# Side-chain replacements in a minibinder against acylphosphatase

The target was acylphosphatase from Roseobacteraceae.

Target sequence: MSEIMSARIHLTGHVESPDFPRWIARHAHKLGLDHVTTEQVPSGLQVTAVGAEEMLQALALGMSLGPESVLVETMTITTAACARQGR

Starting binder sequence: NNLSPAEERAVLDFLVKQFENIKAAEAKAAGPGEPITVPARRPAGMKIPSDNRWIALSAIAIDKVNGTYTEERAEAYFKKFQ

Modelled complex:
């Protein structure tokens, strides 16, 4: 049984393109992830999602590459074991 | 698929290394829930795969690092995400 996790992923670099949130949402949907959010902040892009651990890992790997409109420099991942929204 | 086999292999190698970096950082973390940080910068000039190939390649990279890769599993990912 795959463990359901919540993840917060912070991406730095050239990540301001509006293509990137749309790309993330499309890919997260195909991976079966829920509660997907993106938020542009001064230091980069913050992404949250909930779902199977291996699908969260696949999303993180995909974001590392990014669409042509972005260049991710670093990625910081925080995960928690949770079957529901995190506390 | 918009990439040659060599271009796609380069993407896969990047993703494999990226997941290796994540696993190494997790192993060094003080405990579960602790933030980990990895570099992510893709090589200059790397061609970007189509959305469906991209998702499948990420799943394949995870399998390769975890030791669960088979050609059957890789084929299933490409079929699932087309």
């Amino acid at each position: 049984m795959s463990e359901i996790m919540s993840a917060r992923i912070h991406l730095t670099g050239h990540v301001e393109s509006p293509d990137f949130p749309r790309w993330i949402a499309r890919h997260a949907h195909k991976l079966g992830l829920d509660h997907v959010t993106t938020e542009q902040v001064p230091s980069g892009l913050q992404v949250t999602a909930v779902g199977a651990e291996e699908m969260l890992q696949a999303l993180a790997l995909g974001m590392s590459l990014g669409p042509e409109s972005v260049l991710v420099e670093t990625m910081t991942i925080t995960t928690a074991a949770c079957a529901r929204q995190g506390r | 698929n918009n990439l040659s086999p060599a271009e796609e292999r380069a993407v896969l190698d990047f993703l494999v290394k990226q997941f290796e970096n994540i696993k190494a950082a997790e192993a060094k973390a003080a405990g579960p829930g602790e933030p980990i940080t990895v570099p992510a910068r893709r090589p200059a000039g790397m061609k970007i795969p189509s959305d469906n190939r991209w998702i499948a390649l990420s799943a394949i990279a995870i399998d390769k690092v975890n030791g669960t890769y088979t050609e059957e599993r890789a084929e299933a990912y490409f079929k699932k995400f087309q």

Every structure and outcome below was a computed prediction, not a laboratory measurement.

1. The first candidate carried Arg41Gly in a binder loop, where the arginine had lain against the target's Leu71 and formed a salt bridge with Glu73. Arg41Gly had no appreciable effect on predicted binding. Glycine gave up those side-chain contacts but kept the backbone hydrogen bond to target Val72, suggesting that the side chain contributed little. The starting design remained the running best.

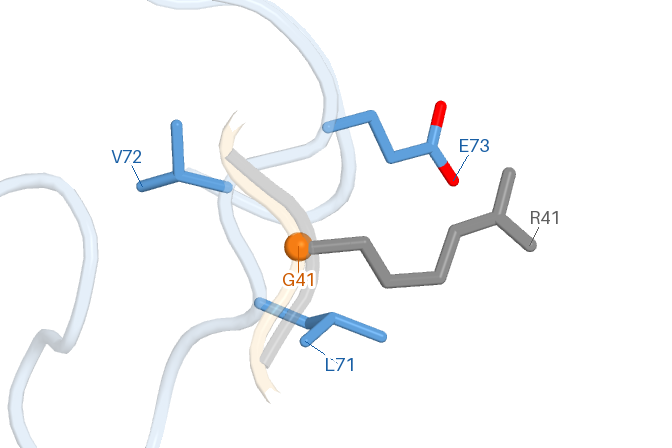
Arg41Gly beside target Leu71, Val72 and Glu73, with the old side chain in gray, the new one in orange and the target's residues in blue. In every panel, a dashed line is a polar contact in that particular model; the description keeps to bonds found in a majority of the models.

2. Arg41Met exchanged the same arginine, the partner of target Glu73, for a long, uncharged residue. The Arg41Met form was predicted to grip the target about as tightly, and it was not kept. Methionine touched target Leu71 and Glu73 and preserved the backbone bond. The salt bridge again seemed dispensable, as is common where water competes for the charges.

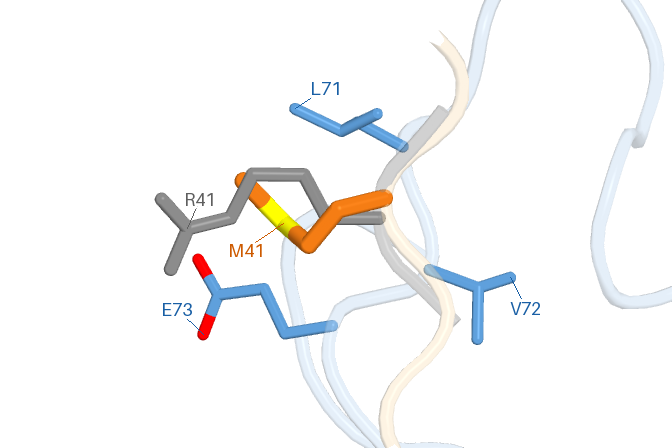
Arg41Met with target Leu71, Val72 and Glu73.

3. Asp51Tyr altered the binder's second helix, where the aspartate had made a salt bridge with target Arg26 and a hydrogen bond to His27. In modelled binding, it left the binder on par with the running best, which stayed in place. Tyrosine hydrogen-bonded to the backbone of Arg26 and lay against target Arg26, His27 and Lys30. That broader contact may have offset the lost charge pair.

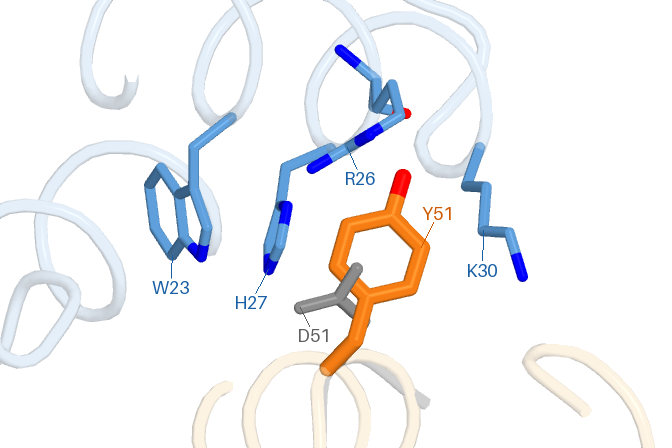
Asp51Tyr among target Trp23, Arg26, His27 and Lys30.

4. Asp51Gln put a neutral amide in place of the aspartate that had engaged target Arg26 and His27. Our model estimated that Asp51Gln did not change binding, so aspartate stayed. Glutamine still touched both residues without the salt bridge or hydrogen bond, which implied that neither was essential.

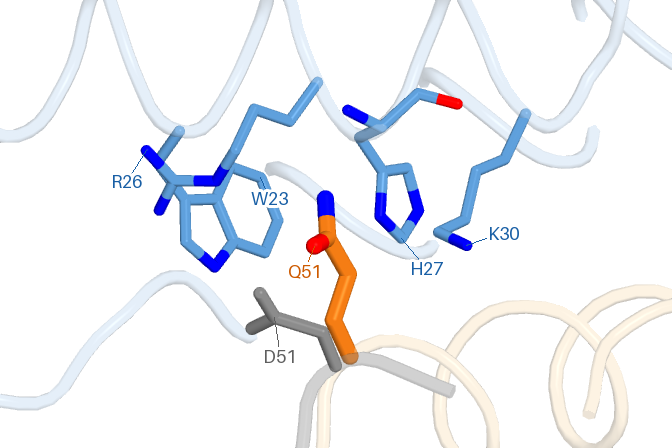
Asp51Gln among target Trp23, Arg26, His27 and Lys30.

5. Ser58Lys lengthened a small residue of the binder's second helix that had rested against the target's Ala58 and Leu61. The replacement weakened predicted binding and was dropped. Lysine kept those neighbors, reached target Gly62 and hydrogen-bonded to His27. The cost of bringing a charge into this largely nonpolar patch probably outweighed the new bond.

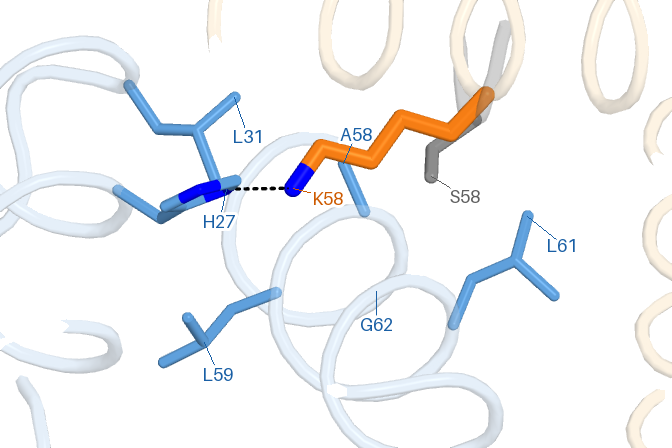
Ser58Lys facing target His27, Leu31, Ala58, Leu61 and Gly62.

6. Pro35Glu changed the loop just before the binder's strand, where proline had only grazed target Thr76, Ile77 and Thr78. This form was expected to hold the target just as tightly, and the running best stood. Glutamate made contact with Thr76, but the position was apparently too peripheral for that to matter.

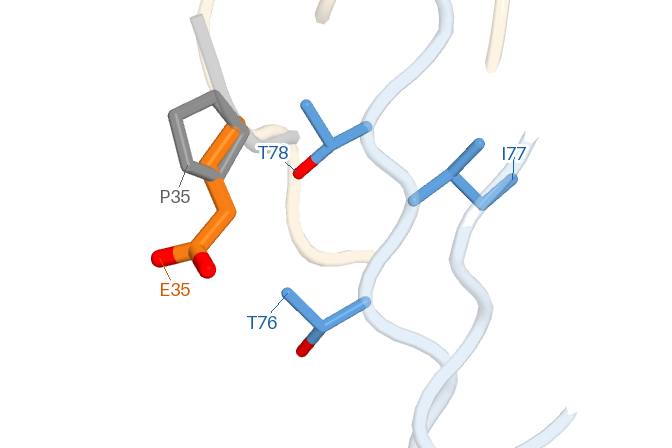
Pro35Glu near target Thr76, Ile77 and Thr78.

7. Thr37Trp placed a large aromatic residue on the binder's strand, where threonine had hydrogen-bonded to target Thr76. In predicted affinity, the candidate was level with the running best and was not adopted. Tryptophan lost the bond and leaned on target Thr74 instead, perhaps trading one modest interaction for another.

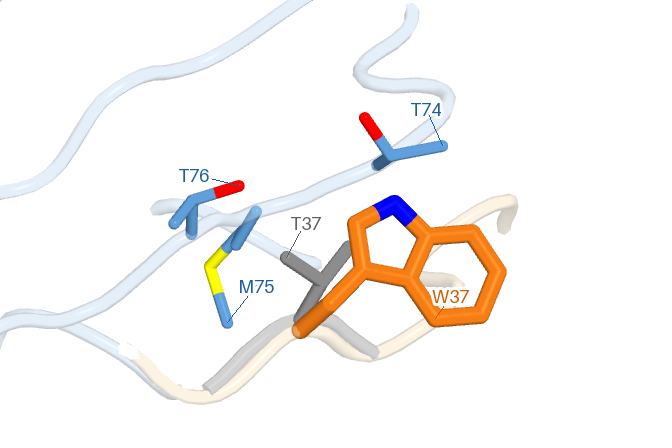
Thr37Trp alongside target Thr74, Met75 and Thr76.

8. Thr37Glu swapped the same threonine, the partner of target Thr76, for an acidic residue. Our model estimated that binding was essentially unchanged, and threonine was retained. Glutamate hardly reached target Thr74, Met75 and Thr76. With the hydrogen bond gone and little in its place, the result suggested that the interface depended little on this side chain.

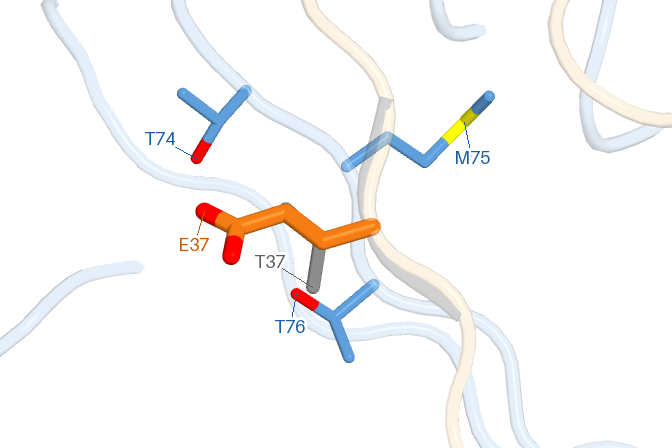
Thr37Glu alongside target Thr74, Met75 and Thr76.

9. Phe81Trp enlarged an aromatic residue in the binder's third helix that had touched target Leu31. Phe81Trp improved predicted binding, and this candidate became the running best. Tryptophan lay against target Lys30 instead of Leu31. An indole ring offers a broad face to a lysine's hydrocarbon stem and can also attract its charge, either of which might account for the gain.

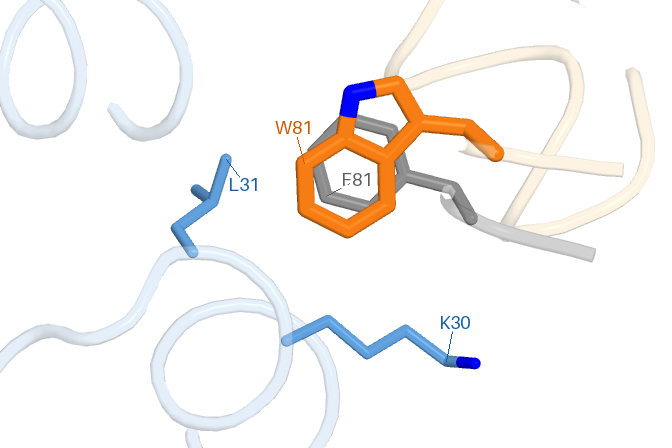
Phe81Trp next to target Lys30 and Leu31.

10. With Trp81 in place, Ile22Leu reshaped a residue of the binder's first helix that had contacted target Ile77. The Ile22Leu form was predicted to grip the target less tightly and was set aside. Leucine touched target Met75 as well as Ile77, while binder Trp54 gained contact with target Leu65 and binder Gln18 lost contact with Leu61. These shifts did not clearly explain the decline, though isoleucine's branching may have fitted the site better.

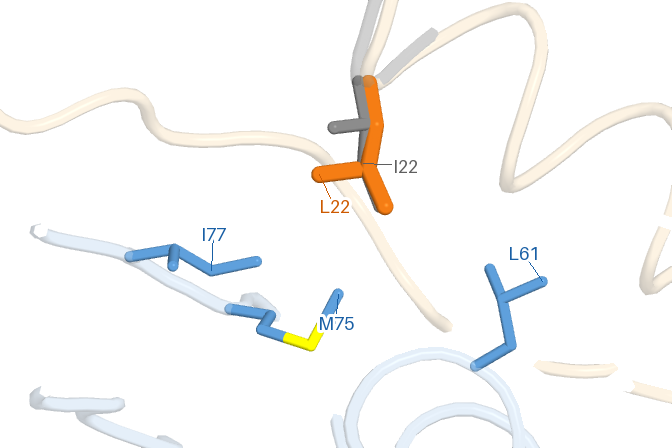
Ile22Leu with target Leu61, Met75 and Ile77.

11. Ala40Ser added a hydroxyl to a binder loop residue that had nestled among target Ser64, Val72 and Thr74, with a backbone hydrogen bond to Glu73. For computed binding, the binder came out on par with the running best, so alanine stayed. Serine kept the backbone bond and hydrogen-bonded to Ser64, but no longer touched Thr74. The new bond may only have repaid the cost of taking the hydroxyl out of water.

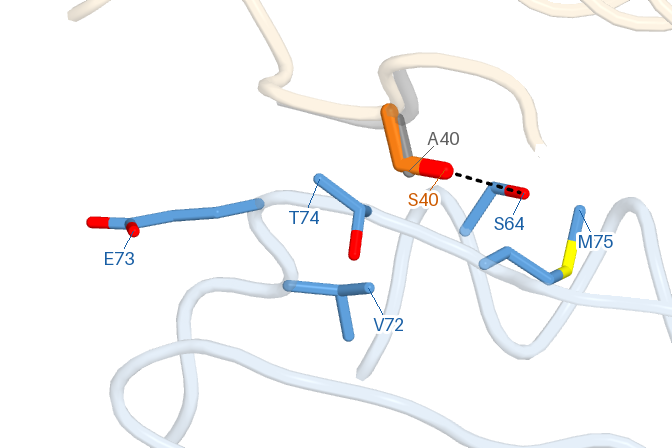
Ala40Ser among target Ser64, Val72, Glu73 and Thr74.

12. Leu15Glu introduced a charge into the binder's first helix, where leucine had met target Leu61. By our model's estimate, Leu15Glu did not alter binding, and it was not carried forward. Glutamate still touched Leu61, possibly through its methylene groups while the carboxylate stayed in water.

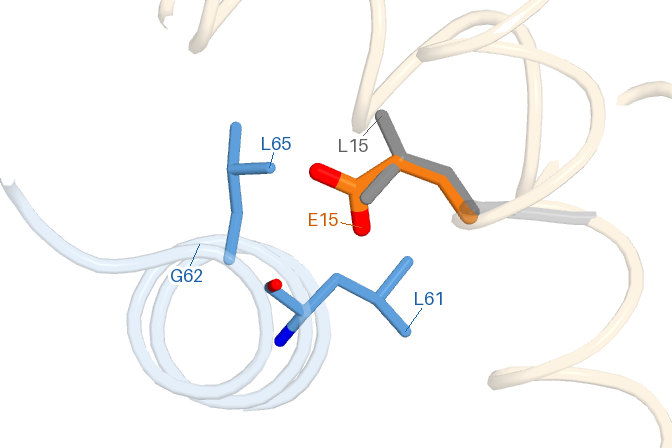
Leu15Glu near target Leu61, Gly62 and Leu65.

13. Gln18Val shortened another residue of the first helix, whose glutamine had touched target Leu61 and hydrogen-bonded to Ser64. The replacement strengthened predicted binding and joined Phe81Trp in the running best. Valine kept the Leu61 contact without the hydrogen bond. Around it, binder Val11 and Leu15 met target Leu65 in place of binder Arg42 and Met46, and binder Ala40 traded target Val72 for Met75. A compact nonpolar side chain probably let the helix settle better against the target's leucines.

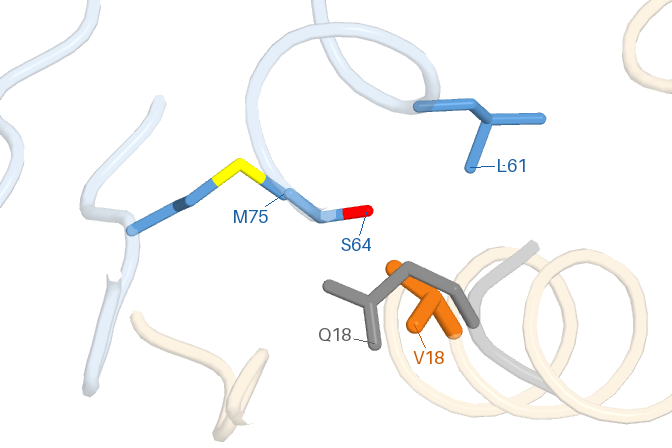
Gln18Val with target Leu61, Ser64 and Met75.

14. Val38Asn put a polar residue on the binder's strand, where valine had both lain against target Met75 and hydrogen-bonded to it through the backbone. This form was predicted to grip the target far less tightly, and valine was kept. Asparagine preserved the backbone bond but lost the side-chain contact, and binder Val11 and Leu15 parted from target Leu65. Strand pairing alone seemed insufficient here without nonpolar contact with the methionine.

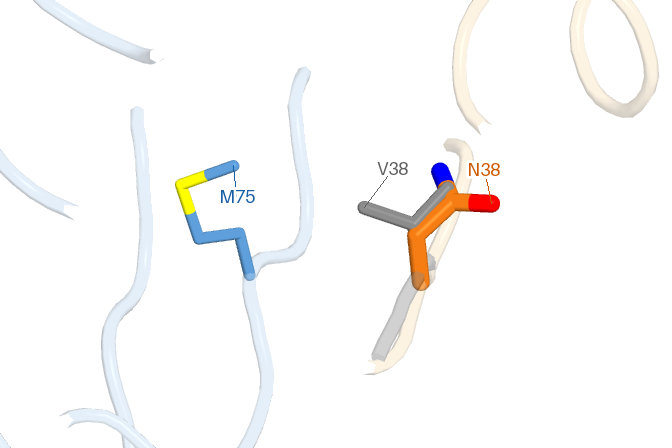
Val38Asn opposite target Met75.

15. Trp54Ile removed a bulky ring from the binder's second helix, where it had touched target Trp23, His27 and Gly62 and hydrogen-bonded to His27. In predicted binding, Trp54Ile made the binder superior to the running best, and it was carried forward. Isoleucine contacted target His27 and Leu65. Binder Asp51 gained a hydrogen bond to target Trp23 while losing a salt bridge to Lys30, binder Ile55 reached His27, and binder Arg42 took over from Pro49 against Leu65. The smaller side chain may have allowed its neighbors a closer fit.

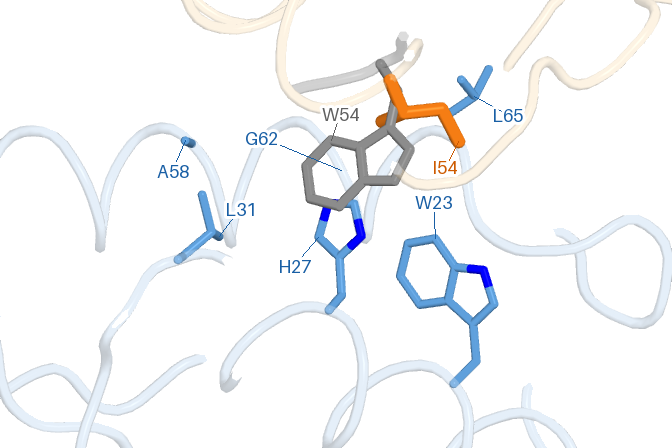
Trp54Ile among target Trp23, His27, Gly62 and Leu65.

16. Ser58Leu placed a nonpolar residue at the binder serine that faced target Ala58 and Leu61. Our model estimated no real change in binding, so the running best held. Leucine additionally reached target Gly62, while some contacts elsewhere disappeared, including the bond from binder Asp51 to target Trp23. Since extra bulk was tolerated, lysine's earlier penalty more likely came from its charge or greater length.

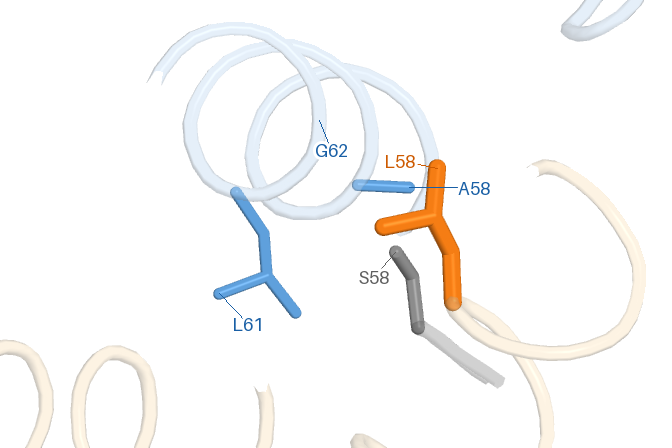
Ser58Leu facing target Ala58, Leu61 and Gly62.

The best design overall carried Gln18Val + Trp54Ile + Phe81Trp. It ranked far above the starting design in predicted binding, and its interface was modelled with confidence.

Final binder sequence: NNLSPAEERAVLDFLVKVFENIKAAEAKAAGPGEPITVPARRPAGMKIPSDNRIIALSAIAIDKVNGTYTEERAEAYFKKWQ

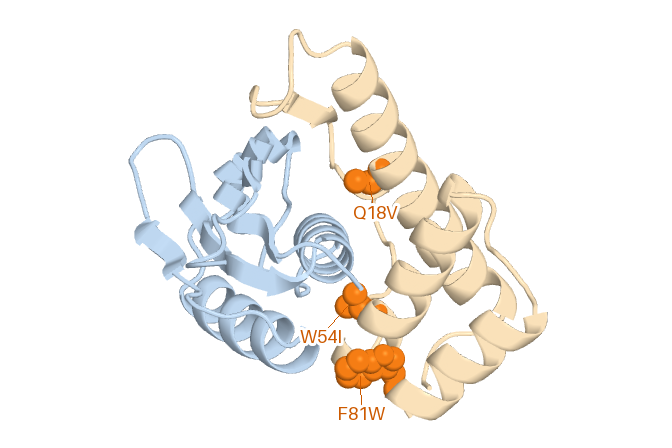
The whole final complex, with the target in pale blue, the binder in pale orange and the side chains of Val18, Ile54 and Trp81 as orange spheres.

The predictions favored a binder that paired with the target's strand and covered the nonpolar surface beside it. Binder Ile36, Val38, Ala40 and Arg41 made backbone hydrogen bonds to target Ile77, Met75, Glu73 and Val72, respectively. Branched nonpolar side chains supported this pairing, with binder Val38 against Met75 and Ile22 against Ile77.

Over the target's helices, the predictions preferred compact nonpolar residues at binder positions 18 and 54, near target Leu61 and Leu65, and tryptophan at position 81 against target Lys30. Binder Phe14, Phe19, Ile55 and Ile62 also covered these helices, although they were never varied. Binder positions 15, 35, 37, 40, 41 and 51 accepted the replacements tried without benefit, and position 58 took serine or leucine.

The replacements to avoid, by these predictions, were asparagine at binder position 38 above all, then lysine at 58 and even the conservative leucine at 22. Well-fitted nonpolar contact appeared to count for more than individual side-chain hydrogen bonds or salt bridges.